Interviewer: The target is a lipocalin-like domain-containing protein from Dysgonomas: MKHLSCVLLVVLVISCSSDNENEPEYIDNSLLWGSWYRKDTSVDSTVYIFKTDLCTSEYWETWPTTSKVDSYSWTYKLTKDNIILNDKHERPYKLAGNKLSVFENKSTWIEYTKVE

The starting binder is a nanobody, numbered sequentially along its chain: QVQLQESGGGLVQAGGSLRLSCAASGTTVSRNINGWYRQAPGKEREFVATIRIGGSTYYADSVKGRFTISRDNAKNTVYLQMNSLKPEDTAVYYCAVVIMTGFRTRYWGQGTQVTVSS

Here is the predicted structure of the unmutated complex.
């Protein structure tokens, strides 16, 4: 099971993660905190919610009424150039003002706007 | 890895019918949100139809009553039945899937051409 968000495993992982010689230099992630929105198509949208160590992706539809249809959560860390999800999946990112761009599907930059 | 493969496009006269298929591998269509989109030359990709995990469907106004999205779980395939075709339906048709478990993303097929002659 690869759910590093488990509270007990997080404590144990802190002890283990100190051994990795190839570990990236992680940086403060507080500029990401909050919710980031994108209208994906005319009928759906995506919200990313970043907390101190957890990123949640939410999928929303506008029909029959606007509602959250599904969600998934990842642990995350931040480097200068990447968001690292579940200590494994790198996503290049750019932050500028109220815009977050993430390189998704190994092919495309997708832009999200901070929700106030 | 997730792959989506459309088929069933072609040339058809106005008033005719086509059935598009989207065969999926690397994911199970019954656990995903599936959709059809289309792109005419010089235009942006537009929404056509979607089907939820639970089977609820939604259609663009321009195709409602003429097109039906469906899913065959045993064949891991999503369909678009297109009836009463009009020249305005001419486009490349793309299937799409939204996967919420594991690595979250939207995947697209490579597209299939539908050409409706008058």
């Amino acid at each position: 099971m690869k759910h590093l968000s488990c509270v007990l495993l997080v404590v144990l992982v802190i002890s283990c993660s100190s051994d990795n010689e190839n570990e990236p230099e992680y940086i403060d992630n507080s500029l990401l905190w909050g919710s980031w929105y994108r209208k994906d198509t005319s009928v759906d949208s995506t919200v990313y919610i970043f907390k101190t160590d957890l990123c949640t992706s939410e999928y929303w539809e506008t029909w029959p009424t606007t509602s959250k249809v599904d969600s998934y959560s990842w642990t995350y860390k931040l480097t200068k150039d990447n968001i690292i999800l579940n200590d494994k999946h790198e996503r290049p990112y750019k932050l500028a003002g109220n815009k977050l761009s993430v390189f998704e599907n190994k092919s495309t930059w997708i832009e999200y706007t901070k929700v106030e | 890895q997730v792959q989506l493969q459309e088929s069933g496009g072609g040339l058809v006269q106005a008033g005719g019918s086509l059935r598009l298929s989207c065969a999926a591998s690397g994911t199970t269509v019954s656990r995903n949100i599936n959709g059809w989109y289309r792109q005419a030359p010089g235009k942006e990709r537009e929404f056509v139809a979607t089907i939820r995990i639970g089977g609820s469907t939604y259609y663009a106004d321009s195709v409602k009553g003429r097109f039906t999205i469906s899913r065959d779980n045993a064949k891991n395939t999503v369909y678009l039945q297109m009836n009463s075709l009009k020249p305005e339906d001419t486009a490349v048709y793309y299937c799409a899937v939204v996967i919420m478990t594991g690595f979250r993303t939207r995947y697209w097929g490579q597209g299939t051409q539908v050409t409706v002659s008058s």

How does it sit?

Designer: The binder's CDR2 loop gathers around target Trp63 and Glu61, while CDR1 and CDR3 meet at target Tyr59. CDR3 also reaches the target's Trp74, Arg91, Asp44 and Asn105. All structures and binding outcomes here are computed predictions, not measurements.

Interviewer: What happens with binder Ser56 to Ile, Phe103 to Leu and Arg106 to Phe together?

Designer: Ser56 touches target Trp63, Phe103 meets target Trp74 and Arg91, and Arg106 forms a salt bridge with target Asp44. Predicted affinity falls sharply. No reliable pose emerges, and the swaps' effects cannot be separated.

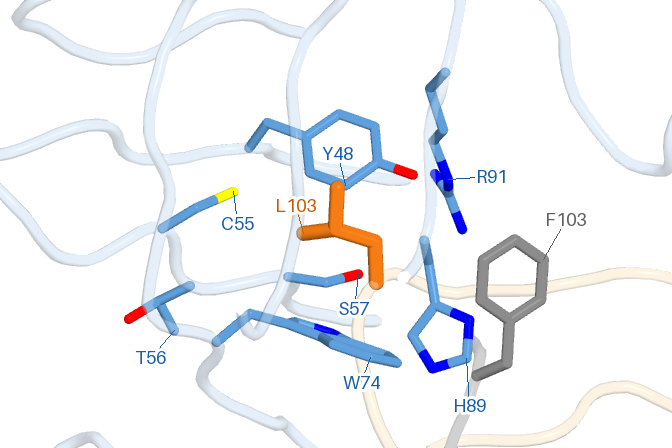
Phe103 to Leu, overlaid on the starting pose near target Trp74 and Arg91, with the old side chain gray, the new orange and target residues blue. These views use one predicted model apiece and draw its polar contacts as dashes; the description keeps to bonds found in a majority of the models.

Interviewer: And Phe103 to His alone?

Designer: Replacing that ring beside target Trp74 and Arg91 is predicted to weaken binding. The pose is uncertain, but histidine may be too polar here.

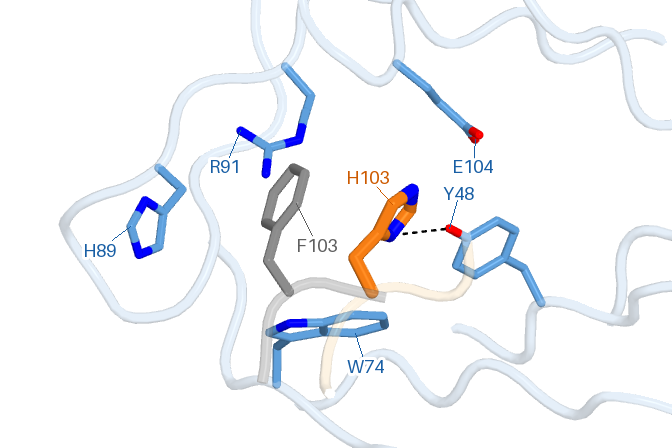
Phe103 to His near target Tyr48, Trp74 and Arg91.

Interviewer: What about Val98 to Thr?

Designer: Val98 rests against target Tyr59. The variant underperforms badly in silico, with no dependable pose. Threonine is similar in shape, so the likely cost is a hydroxyl where a methyl met the ring.

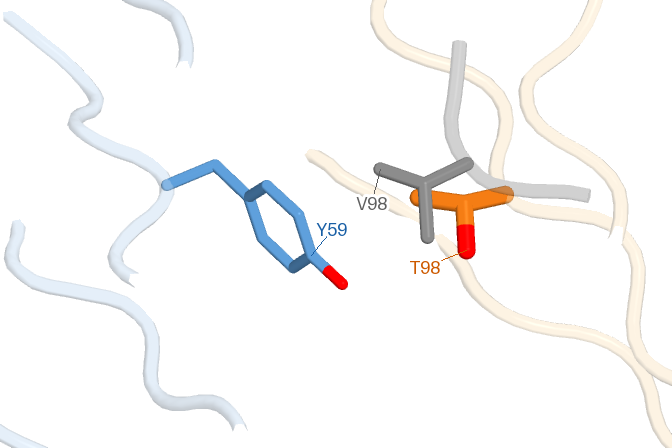
Val98 to Thr beside target Tyr59.

Interviewer: Ser56 to Tyr?

Designer: Ser56 lies against target Trp63. This swap is predicted to weaken binding greatly. The binder cannot be placed reliably, though a bulky side chain may simply lack room.

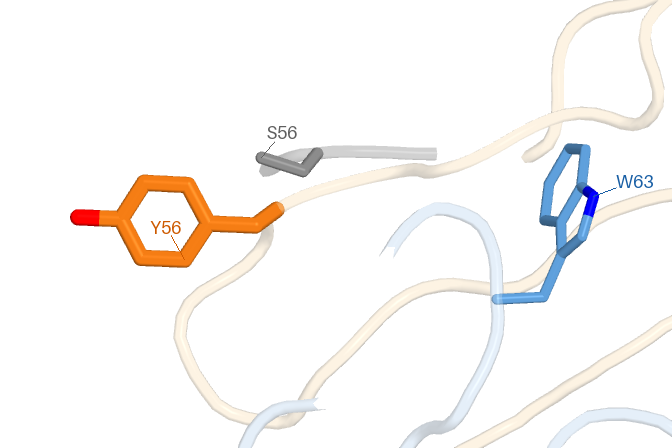
Ser56 to Tyr beside target Trp63.

Interviewer: How does Thr105 to Gln fare?

Designer: Binder Thr105 hydrogen-bonds to target Asn105. Predicted affinity is about unchanged. Glutamine only grazes that residue, suggesting the bond matters little. The starting design remains the reference, the best so far, on which each variant is built and judged.

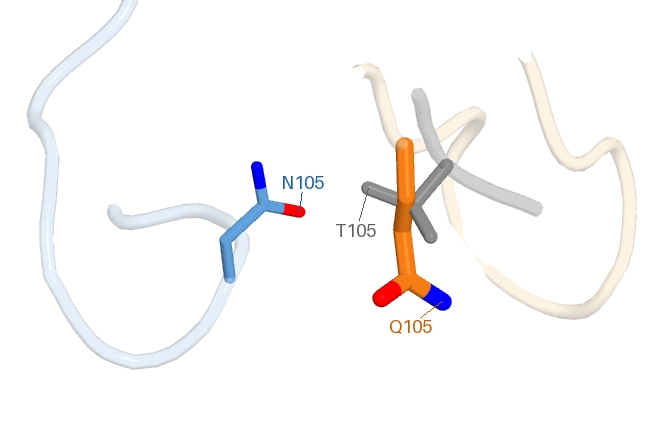
Thr105 to Gln beside target Asn105.

Interviewer: And Tyr58 to Arg?

Designer: Tyr58 sits against target Val43 and Trp63. Predicted affinity rises, and this variant becomes the reference. Arginine hydrogen-bonds to the backbones of those residues and forms a salt bridge with target Glu61. These links may outweigh the contacts that binder Thr50 and Arg52 lose with target Trp63.

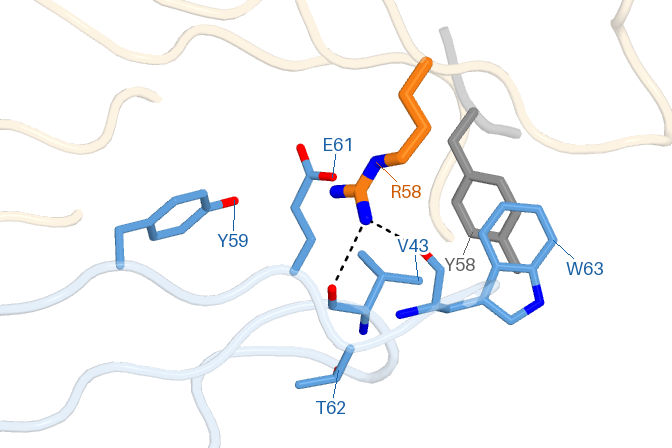
Tyr58 to Arg among target Val43, Glu61 and Trp63.

Interviewer: What does Ile33 to Pro do?

Designer: Ile33, in CDR1, leans on target Tyr59. The variant underperforms in silico. Proline makes no lasting contact, and some CDR3 packing disappears, so isoleucine probably helps seat the neighboring loop too.

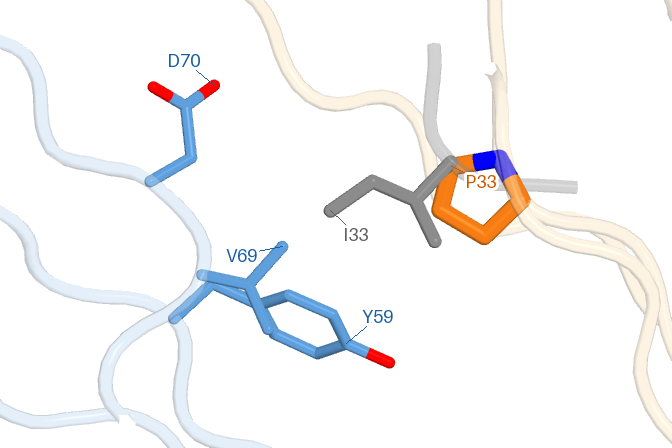
Ile33 to Pro near target Tyr59, Val69 and Asp70.

Interviewer: Arg52 to His?

Designer: In the reference, Arg52 forms a salt bridge with target Glu61 and touches target Val69. Predicted affinity falls. Histidine keeps just a hydrogen bond to that glutamate, suggesting arginine's charge and reach matter.

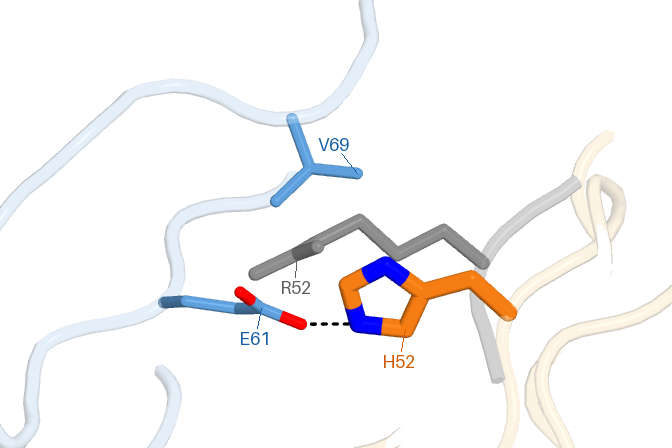
Arg52 to His near target Glu61 and Val69.

Interviewer: What about Tyr107 to Asp?

Designer: Tyr107 touches and hydrogen-bonds to target Asn105. Modeled binding holds roughly level, and the reference stays. Aspartate has no stable target contact, so those interactions seem dispensable in this design.

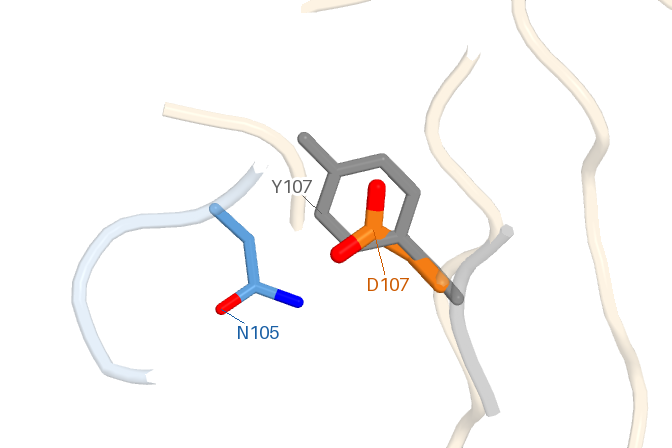
Tyr107 to Asp near target Asn105.

Interviewer: And Phe103 to Met?

Designer: Phe103 now nestles among the target's Tyr48, Phe50, Ile83, Leu85, Arg91 and Val102. Predicted affinity hardly moves, so phenylalanine stays. Methionine keeps these contacts except target Phe50. Set beside histidine, this suggests the pocket values hydrophobic bulk more than a ring.

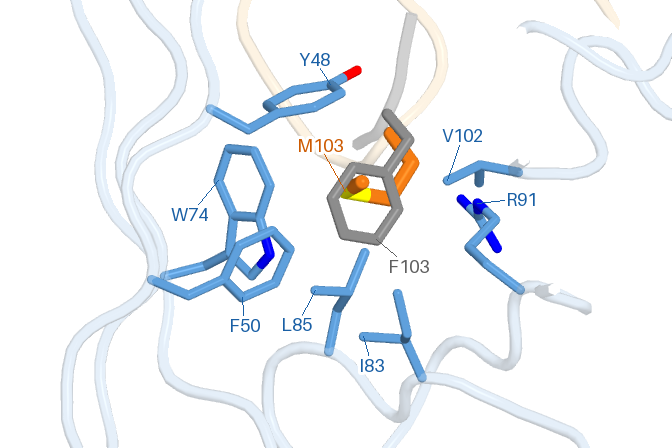
Phe103 to Met among target Tyr48, Phe50, Leu85 and Val102.

Interviewer: What happens with Asn34 to Met, Thr101 to Glu and Arg104 to Tyr together?

Designer: Asn34 has no regular target contact, and Thr101 touches target Tyr72. Arg104 pairs with target Asp40 while its backbone bonds to target Tyr48. The combination is predicted to strengthen binding and becomes the reference.

Met34 also lacks a regular contact, and Glu101 only brushes target Tyr72. Tyr104 lies across the target's Ser57, Glu58, Tyr59, Asp70 and Ser71, hydrogen-bonding to target Asp70 and the backbones of target Ser71 and Tyr72. A flat ring with a polar tip plausibly suits these strands, but this variant cannot assign credit.

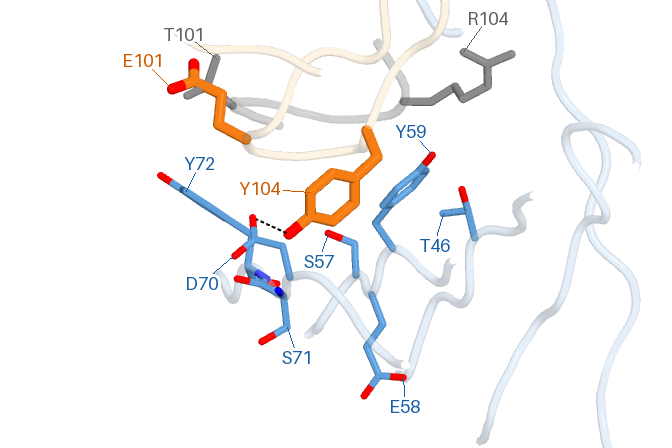
Arg104 to Tyr and Thr101 to Glu near target Tyr59, Asp70 and Tyr72, with the old binder overlaid on the new pose.

Interviewer: How about Tyr104 to Gly?

Designer: This removes the ring spanning those strands, and predicted affinity falls. Glycine offers only a backbone hydrogen bond to target Tyr48, and binder Gly102 loses its bond to target Ser57. The side chain appears to contribute.

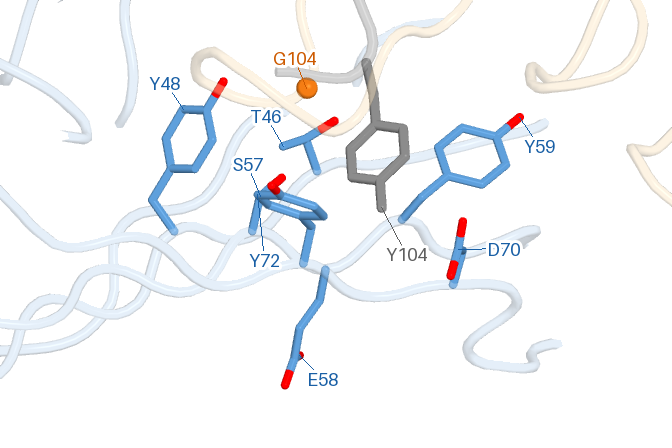
Tyr104 to Gly near target Tyr48, Tyr59 and Asp70.

Interviewer: And Tyr104 to Gln?

Designer: The same ring, bonded to target Asp70, gives way to a flexible amide. The variant underperforms in silico. Glutamine touches target Asn105 instead, so polarity alone probably cannot replace tyrosine's packing.

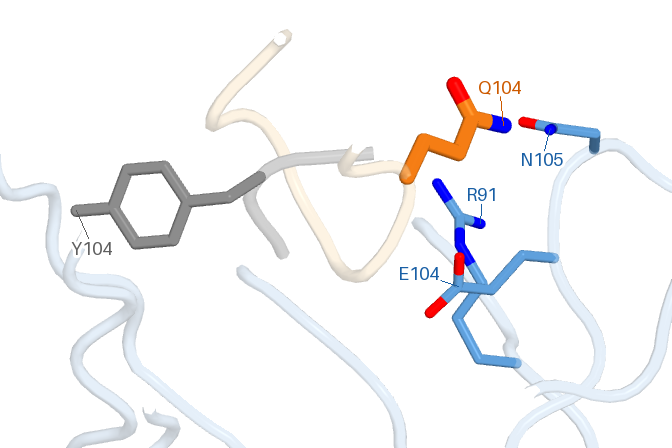
Tyr104 to Gln near target Arg91, Glu104 and Asn105, with the old binder overlaid on the new pose.

Interviewer: Thr105 to Asn?

Designer: Binder Thr105 rests on target Asn105. Predicted binding is much the same, so threonine stays. The new asparagine keeps the contact and adds a hydrogen bond, again suggesting that bonding here counts for little.

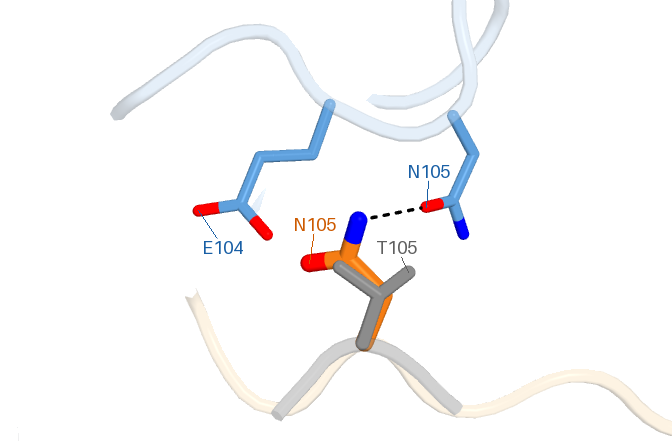
Thr105 to Asn near target Glu104 and Asn105.

Interviewer: What about Arg58 to Tyr?

Designer: Arg58 pairs with target Glu61 and bonds to the backbones of target Val43 and Trp63. Restoring tyrosine outperforms the reference in silico and is carried forward. Tyr58 again meets target Val43 and Trp63, and binder Thr50 and Arg52 regain that tryptophan, although binder Phe47 and Met100 lose contacts. The preference has reversed since the triple swap, which suggests that the better residue here depends on how the other loops sit.

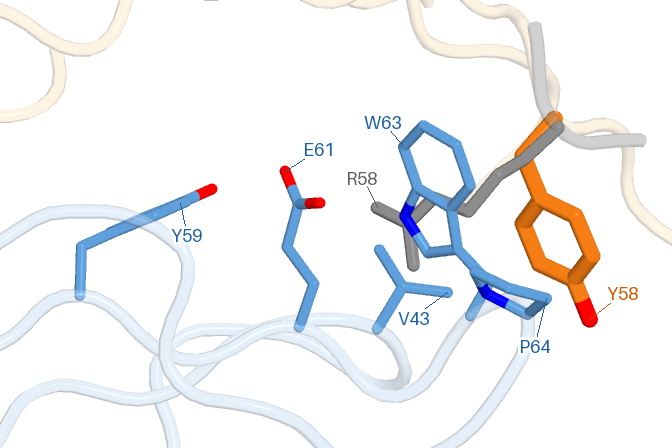
Arg58 to Tyr among target Val43, Glu61 and Trp63.

Interviewer: And Tyr107 to Ser?

Designer: Tyr107 lies against target Asn105. Predicted affinity falls steeply. Serine scarcely reaches that residue, and CDR3 contacts shift, with binder Met100 leaving target Tyr72 and binder Gly102 losing its bond to target Trp74. Aspartate was tolerated in an earlier design, so the local contact does not explain this. Tyrosine may support the loop's newer arrangement.

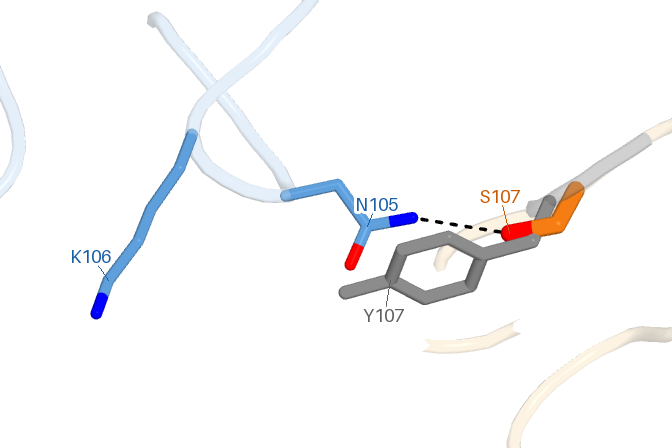
Tyr107 to Ser near target Asn105 and Lys106.

Interviewer: Which design comes out best overall?

Designer: The one carrying Asn34 to Met, Thr101 to Glu and Arg104 to Tyr, with Tyr58 restored. Its pose is modeled confidently, and its predicted binding is far stronger than the starting design's.

Its sequence is: QVQLQESGGGLVQAGGSLRLSCAASGTTVSRNIMGWYRQAPGKEREFVATIRIGGSTYYADSVKGRFTISRDNAKNTVYLQMNSLKPEDTAVYYCAVVIMEGFYTRYWGQGTQVTVSS

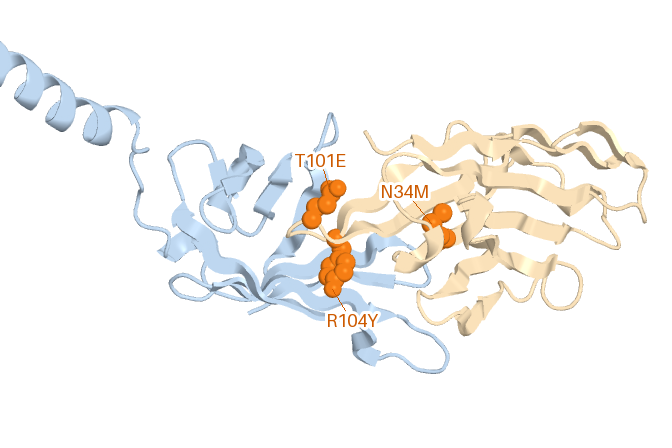
The whole final complex, with the target pale blue, the binder pale orange and side chains that differ from the start as orange spheres.

Interviewer: What does this target want from a binder?

Designer: The predictions favor a large hydrophobic side chain at binder position 103, phenylalanine or methionine, in the pocket around target Tyr48, Leu85 and Val102. Beside it, they favor binder Tyr104 lying across the strands and bonding to target Asp70. They also favor nonpolar Ile33 and Val98 against target Tyr59, positively charged Arg52 against target Glu61, and small Ser56 beside target Trp63.

Binder position 58 depends on context, with tyrosine preferred in the best design, while position 105 tolerates the polar swaps tried. The predictions argue against proline at binder position 33, histidine at 52 or 103, bulk at 56, a hydroxyl at 98, losing the ring at 104 and, with this CDR3, serine at 107.